Student: A tryptophan sits on a helix of our target, between a glutamate and a lysine. What suits a site like that? The protein is a putative pre-16S rRNA nuclease from Gammaproteobacteria, and the binder is an antibody Fv.

Target: MAALRLLLGIDYGTKQIGVAVGQAITGQARELCTLKAQNGVPDWDKVQALINEWKPDAIVVGLPLNMDGTPSDMSARAEKFSRKLNGRFGVTVYTHDERLTTFEAKGERMARGGQKGSYRDNPVDAIAAALLLQGWLDEHPELLNV

Starting design: VH: QVQLQESGPGLVKPSETLSLTCTVSGFSVSDGFWHWVRQAPGKGLEWLGVIHNGENTVYNTPFTSRLTISVDTSKNQFSLKLSSVTAADTAVYYCARDDLFPLDHWGQGTLVTVSS VL: EIVLTQSPDFQSVTPKEKVTITCRASQSVTPLLHWYQQKPDQSPKLLIKHGSTLESGIPSRFSGSGSGTDFTLTINSLEAEDAATYYCQQSLDWPQTFGQGTKLEIK

Co-folded model of the target and the binder:
Amino acid sequence: MAALRLLLGIDYGTKQIGVAVGQAITGQARELCTLKAQNGVPDWDKVQALINEWKPDAIVVGLPLNMDGTPSDMSARAEKFSRKLNGRFGVTVYTHDERLTTFEAKGERMARGGQKGSYRDNPVDAIAAALLLQGWLDEHPELLNV
Amino acid sequence: QVQLQESGPGLVKPSETLSLTCTVSGFSVSDGFWHWVRQAPGKGLEWLGVIHNGENTVYNTPFTSRLTISVDTSKNQFSLKLSSVTAADTAVYYCARDDLFPLDHWGQGTLVTVSS
Amino acid sequence: EIVLTQSPDFQSVTPKEKVTITCRASQSVTPLLHWYQQKPDQSPKLLIKHGSTLESGIPSRFSGSGSGTDFTLTINSLEAEDAATYYCQQSLDWPQTFGQGTKLEIK
């Protein structure tokens, strides 16, 4: 299995899409930006620009499943969005179960969001994307080895 | 607005420990990625190491046995200690912040001379 | 360790000319290749990030291009204040590394 070096994380929403970037060798995810969406459709030119800038080896899309593990309306939309990403850009897309993010970890990261001097604003959706990408990196240490 | 300022002794005797502190303002040192880079007189830039998330460190290979980078969150500072110095460690030392990978903010640099 | 080799080491240039500096990496560093300018007795200053993105506040005469192992910094119409040493840097893999530098002087 080829080693992944750089990834994007996506927190999909119908009005806002959070984006994070992760570096495999550090095992760390970072907040990147938020994209606006209308009825779940982003400006695809802006998505292309992110992919052109970051050239990710893969994209991780969060799945907001119901707590019992069954699909929710939003998880079904996120899976459809994942297929659109793969189809439009040819980038490998993984999905990640968001139920495992602790309330304490989410609260701590969101309390630190918006610090001055950051490369980009750290809005709530970008923080959520970083949390899900971080969780995926923590679960896949075999992909972070050279 | 993020600002970084190096401080510490400008003269260190051989075999002793070089110790520098970077004071950070405008951003919390407990978050993000904080680097040390040095430049020997007339030479290029040499990356020394990074500390991230307050405690995770990575050091450039020649320095792994001599270099310690640490954080003091109460003073919003991060520090460098380089043990067993020789004249080859004479350089301007810079602290810098990483923002989405490039080093976008640098301290002004401090010259450290290793001499008897 | 990823080695970055810049070319040329030194260049004497005339104002208003186009200047090209190259950086070659021993393995792919895309997209985490950055360019810095350093004037005498000053700290390095970020010019170009992520291969080709111009840092805020940097004049548009500077541009970055390239991918994989071959990258170029271009100054399209050199100004006198551009006399400096230029460094490329990769941050994709540990240890992070810099090129050896390219010194530009004004004729």

Tutor: We can compare variants with the running best. Every structure and binding outcome here is computed, and none is measured. HC and LC mark the antibody's heavy and light chains, each numbered sequentially; unmarked residues are the target's.

Student: LC Leu32, in CDR-L1, only grazes Leu6, Gln23 and that tryptophan, Trp54. What does LC p.Leu32Ile do?

Tutor: It comes out behind in the prediction. Isoleucine rests against Leu6, but LC His50 loses its hydrogen bond to Glu53. Branching nearer the backbone may shift the neighbouring loop.

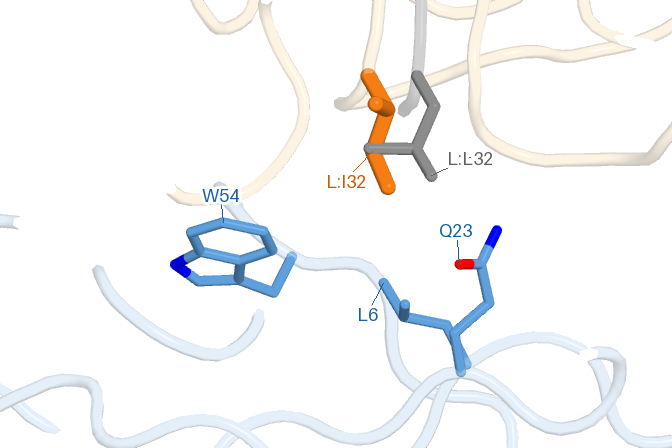
LC p.Leu32Ile beside Leu6, Gln23 and Trp54, with the old side chain gray, the new one orange and target residues blue. Throughout, dashed lines are the polar contacts of just the one model drawn; the text goes by what most predictions agree on, which may be fewer bonds.

Student: HC Asn53 hydrogen-bonds to Gln28, and HC Arg97 to the Gly117 backbone. LC Leu92 touches Arg5 and bonds through its backbone to Gln23. What about HC p.Asn53Trp/HC p.Arg97His/LC p.Leu92Lys?

Tutor: It is predicted to bind far worse, and no reliable complex emerges. Lost hydrogen bonds or a positive charge beside Arg5 could contribute, but the effects cannot be separated.

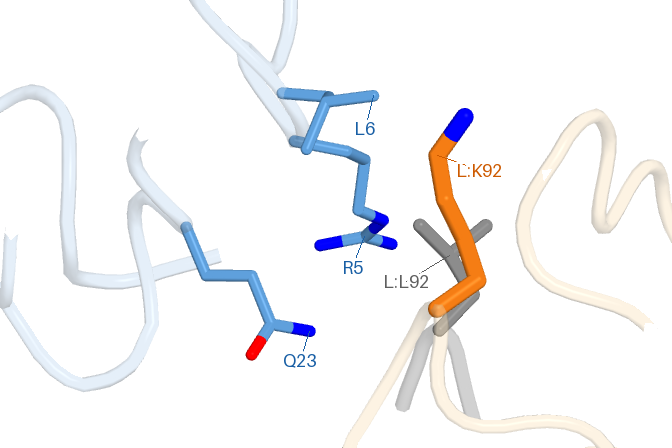
LC p.Leu92Lys with Arg5, Leu6 and Gln23.

Student: HC Asp99 touches Ser118, LC Thr30 touches Lys55, and LC His50 lies against Trp54 while bonding to Glu53. And HC p.Asp99Asn/LC p.Thr30Ala/LC p.His50Met?

Tutor: The modelled interface deteriorates. Asparagine adds a hydrogen bond to the Tyr119 backbone, but alanine hardly reaches Lys55, and methionine keeps Trp54 without the Glu53 bond. Bonds to Gln115 also disappear, so the losses plausibly outweigh the gains.

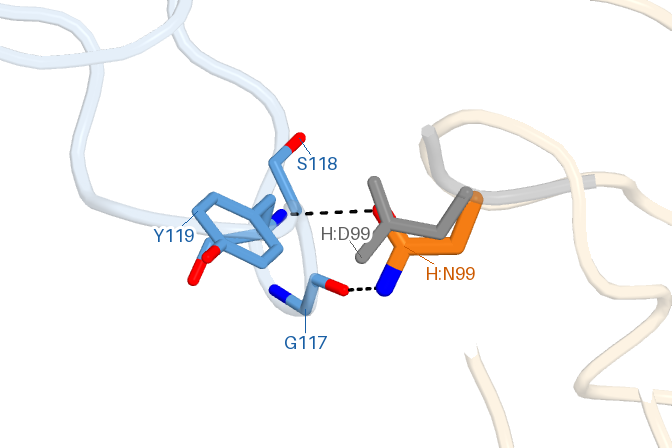
HC p.Asp99Asn with Gly117, Ser118 and Tyr119.

Student: HC Phe33, in CDR-H1, lies against Gln28 and Arg30. How does HC p.Phe33Tyr fare?

Tutor: It comes out ahead in the prediction and becomes the running best. The ring keeps Arg30 and leaves Gln28. A hydroxyl may suit these polar surroundings, though no new contact explains the gain.

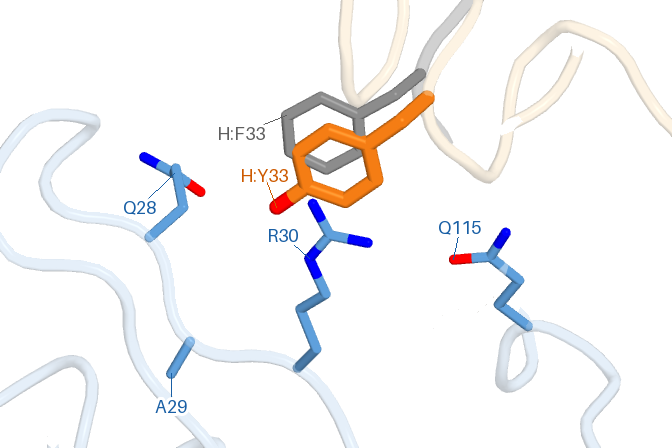
HC p.Phe33Tyr near Gln28, Arg30 and Gln115.

Student: HC Phe101, in CDR-H3, nestles among Val21, Gln23, Arg30 and Trp54. What happens with HC p.Phe101Gly?

Tutor: It is predicted to destabilize the complex greatly. The antibody can no longer be placed with confidence. Glycine probably leaves a cavity where the ring joins the target's strands to its helix, and may loosen the loop.

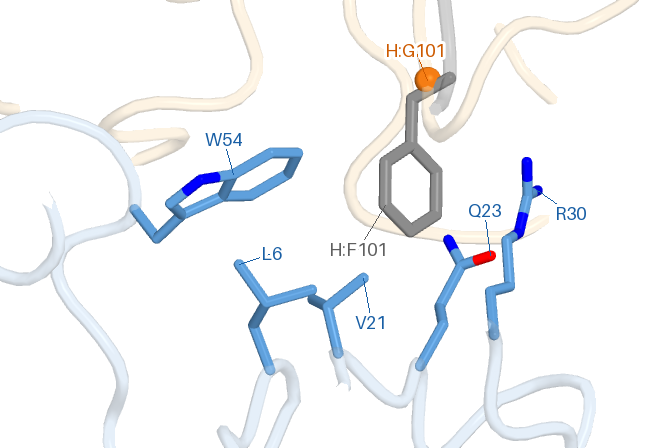
HC p.Phe101Gly laid onto the earlier design's pose, with Val21, Gln23, Arg30 and Trp54.

Student: HC Asp31 now just brushes Arg112 and Gln115, HC Leu100 touches Arg30, Leu32 and Tyr119, and LC Trp94 meets Ile25. What of HC p.Asp31Ser/HC p.Leu100Phe/LC p.Trp94Asp?

Tutor: That variant is far inferior by the score. Serine bonds to Gln115 and phenylalanine additionally reaches Val21, Glu31 and Trp54, but the Gln28 and Glu53 bonds vanish. The larger ring may displace its neighbours, or aspartate may be costly against hydrophobic Ile25. Broader contact need not mean a better fit.

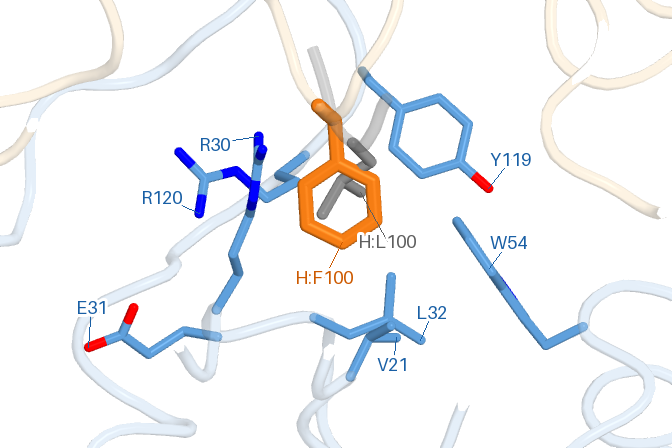
HC p.Leu100Phe among Val21, Arg30, Leu32, Trp54 and Tyr119.

Student: What about LC p.His50Trp alone, where CDR-L2 meets Glu53 and Trp54?

Tutor: It is predicted to bind worse. The new ring still lies on Trp54 but makes no bond to Glu53, perhaps because its nitrogen sits differently from histidine's.

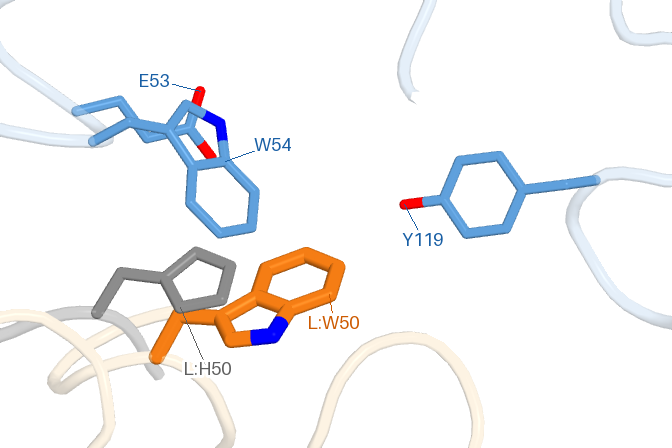
LC p.His50Trp with Glu53, Trp54 and Tyr119.

Student: LC Pro31 rests on Leu6 and Trp54. Suppose it changes along with that histidine and the loosely engaged HC Asp31, as HC p.Asp31Thr/LC p.Pro31Tyr/LC p.His50Tyr?

Tutor: This falls far behind in the prediction, with no trustworthy arrangement of the partners. Two tyrosines might crowd Trp54, and losing proline might reshape CDR-L1, but neither idea is tested alone.

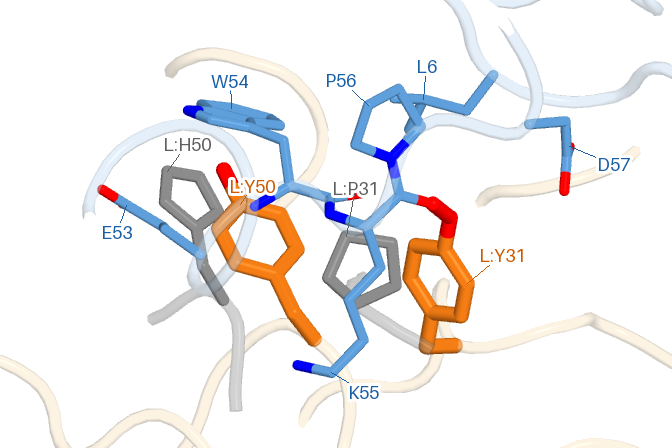
LC p.Pro31Tyr/LC p.His50Tyr near Leu6, Glu53, Trp54 and Lys55.

Student: And LC p.Leu92Trp, replacing the CDR-L3 leucine that contacts Arg5 and Gln23?

Tutor: It is about level by the score, so the leucine stays. Tryptophan touches Arg5 and Leu6 but gives up the backbone bond to Gln23, among other contacts. Added packing may roughly offset those losses.

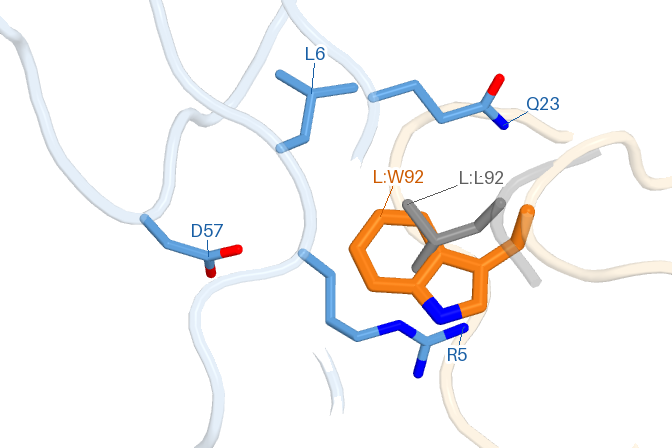
LC p.Leu92Trp beside Arg5, Leu6 and Gln23.

Student: Back at Glu53 and Trp54, how does LC p.His50Phe compare?

Tutor: The modelled interface deteriorates sharply. There is no dependable structure to inspect, but phenylalanine lacks a hydrogen-bonding group for Glu53, which may matter.

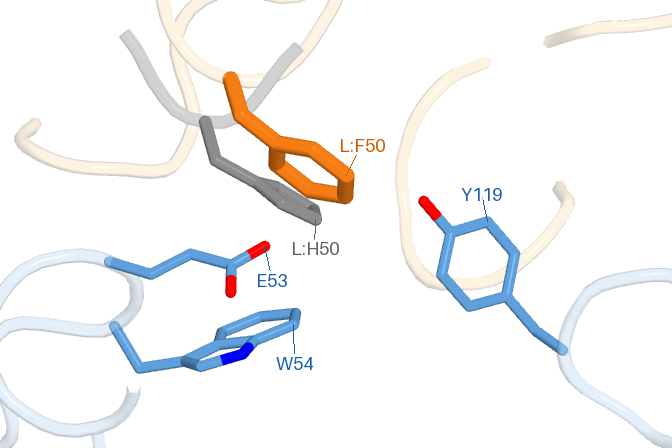
LC p.His50Phe with Glu53, Trp54 and Tyr119.

Student: Arg5 has a hydrogen bond to the LC Ser28 backbone and a salt bridge to LC Asp93, while HC Leu100 touches Arg30, Leu32 and Tyr119. What does HC p.Leu100His/LC p.Ser28Gly/LC p.Asp93Asn do?

Tutor: It is predicted to destabilize the complex. Glycine keeps the backbone bond, but asparagine trades the salt bridge for contact with Ile25. Histidine keeps Leu32 and bonds to the Glu31 backbone, leaving Arg30 and Tyr119. Either the lost charge pair or the lost packing could be responsible.

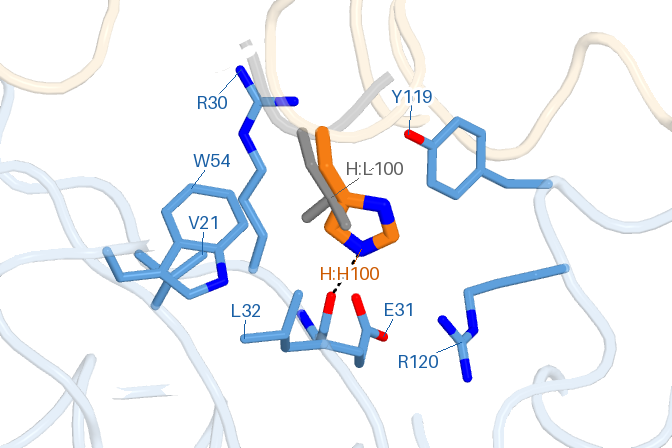
HC p.Leu100His among Arg30, Glu31, Leu32 and Tyr119.

Student: HC Phe27, in CDR-H1, leans on Gln115 and Lys116. What about HC p.Phe27Thr?

Tutor: Predicted binding is essentially unchanged, and the phenylalanine stays. Threonine makes no lasting target contact, suggesting that this patch contributes little.

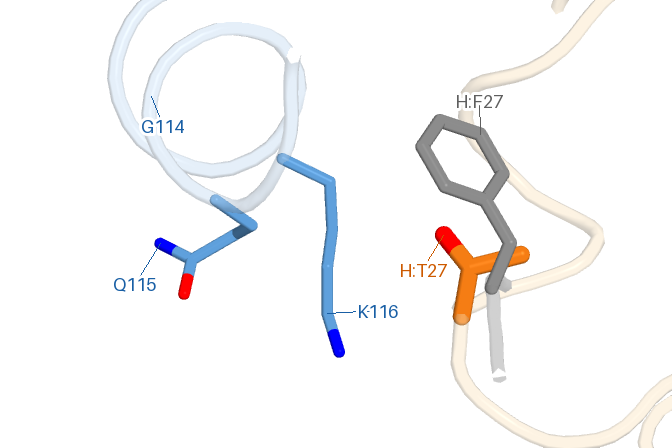
HC p.Phe27Thr near Gly114, Gln115 and Lys116.

Student: LC Trp94, in CDR-L3, touches Ile25. And LC p.Trp94Ile?

Tutor: The modelled interface improves, making this the running best. Isoleucine contacts both Ile25 and Thr26, although the Gln28 bond is lost. A compact hydrophobic side chain seems to fit this helical patch more closely.

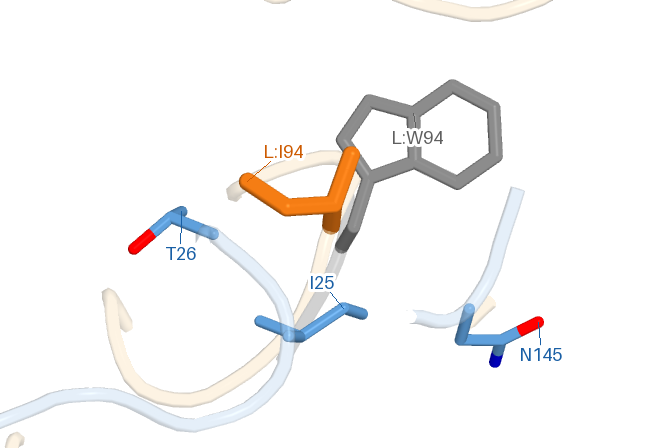
LC p.Trp94Ile beside Ile25 and Thr26.

Student: LC His50 still engages Glu53 and Trp54. What does LC p.His50Phe do on this background?

Tutor: It is inferior by the score, though less severely than before. This time the ring can be seen on Trp54 without the Glu53 bond, supporting the idea that packing alone cannot replace histidine.

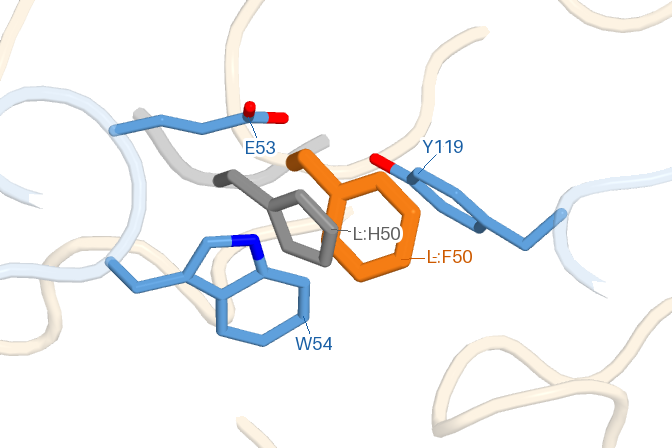
LC p.His50Phe beside Glu53, Trp54 and Tyr119.

Student: HC Gly32 and HC Val58 have no consistent target contact, and LC Thr30 touches Lys55. How about HC p.Gly32Ala/HC p.Val58Phe/LC p.Thr30Asp?

Tutor: It is predicted to bind better, and all three join the running best. Aspartate adds a salt bridge to Lys55, phenylalanine reaches Thr26 from CDR-H2, and alanine remains without a steady partner. Charge pairing and extra packing are both plausible causes, but neither is isolated.

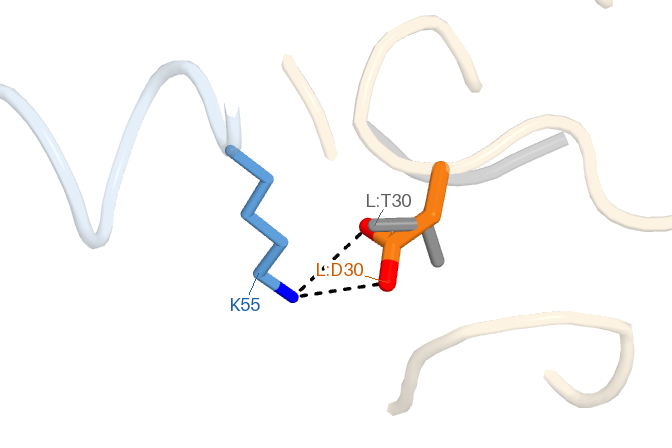
LC p.Thr30Asp with Lys55.

Student: LC Leu92 still touches Arg5 and bonds to Gln23. What of LC p.Leu92Ile?

Tutor: The two come out roughly even in the prediction, so leucine remains. Isoleucine preserves both contacts, as one might expect from a similar side chain and a bond made by the backbone.

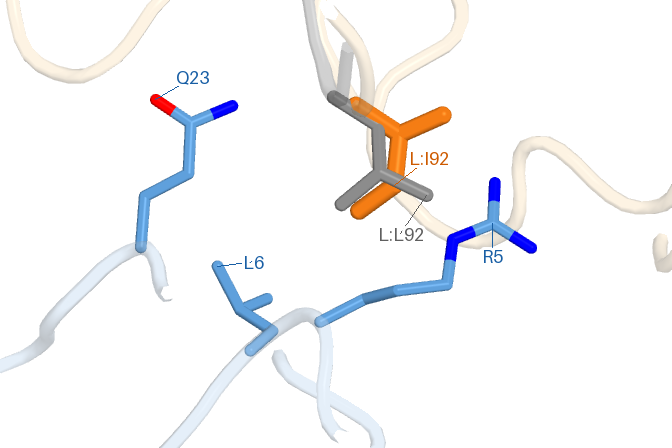
LC p.Leu92Ile with Arg5, Leu6 and Gln23.

Student: Which design is best overall?

Tutor: The one carrying HC p.Gly32Ala/HC p.Phe33Tyr/HC p.Val58Phe/LC p.Thr30Asp/LC p.Trp94Ile. It is predicted to bind far better than the start, with a confidently modelled interface.

Its sequence: VH: QVQLQESGPGLVKPSETLSLTCTVSGFSVSDAYWHWVRQAPGKGLEWLGVIHNGENTFYNTPFTSRLTISVDTSKNQFSLKLSSVTAADTAVYYCARDDLFPLDHWGQGTLVTVSS VL: EIVLTQSPDFQSVTPKEKVTITCRASQSVDPLLHWYQQKPDQSPKLLIKHGSTLESGIPSRFSGSGSGTDFTLTINSLEAEDAATYYCQQSLDIPQTFGQGTKLEIK

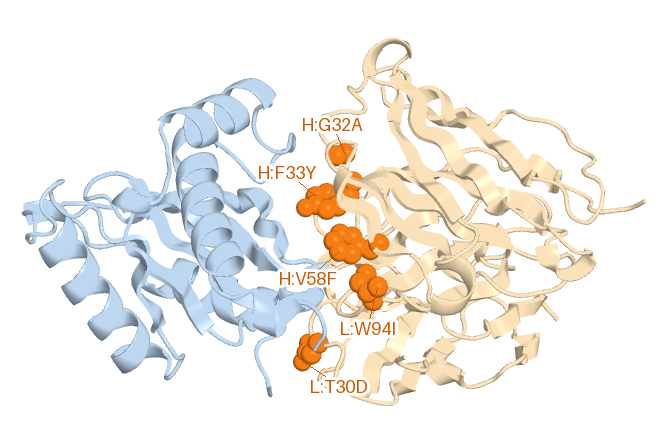
The whole final complex, target pale blue and binder pale orange, with side chains that differ from the start as orange spheres.

Student: So what does this target want from a binder?

Tutor: The predictions favor an aromatic ring at HC 101 among Val21, Gln23, Arg30 and Trp54. Arg30 is further held by HC Tyr33, HC Leu100 and a salt bridge from HC Asp98. Beside Trp54 they favor compact LC Pro31 and LC His50, which both packs and bonds to Glu53.

Around that core, the favored design offers aspartates at LC 30 and LC 93 for Lys55 and Arg5, and hydrophobic LC Ile94 and HC Phe58 for the patch at Ile25 and Thr26. The backbones of LC 91 and LC 92 bond to Gln23. HC 27 tolerates threonine, and LC 92 accepts other hydrophobic side chains.

The predictions argue against removing the HC 101 ring, replacing LC His50 with bulkier aromatics, or putting isoleucine at LC 32. More tentatively, since the evidence comes from combined substitutions, they disfavor crowding Trp54, placing positive charge beside Arg5, or setting an acid against Ile25.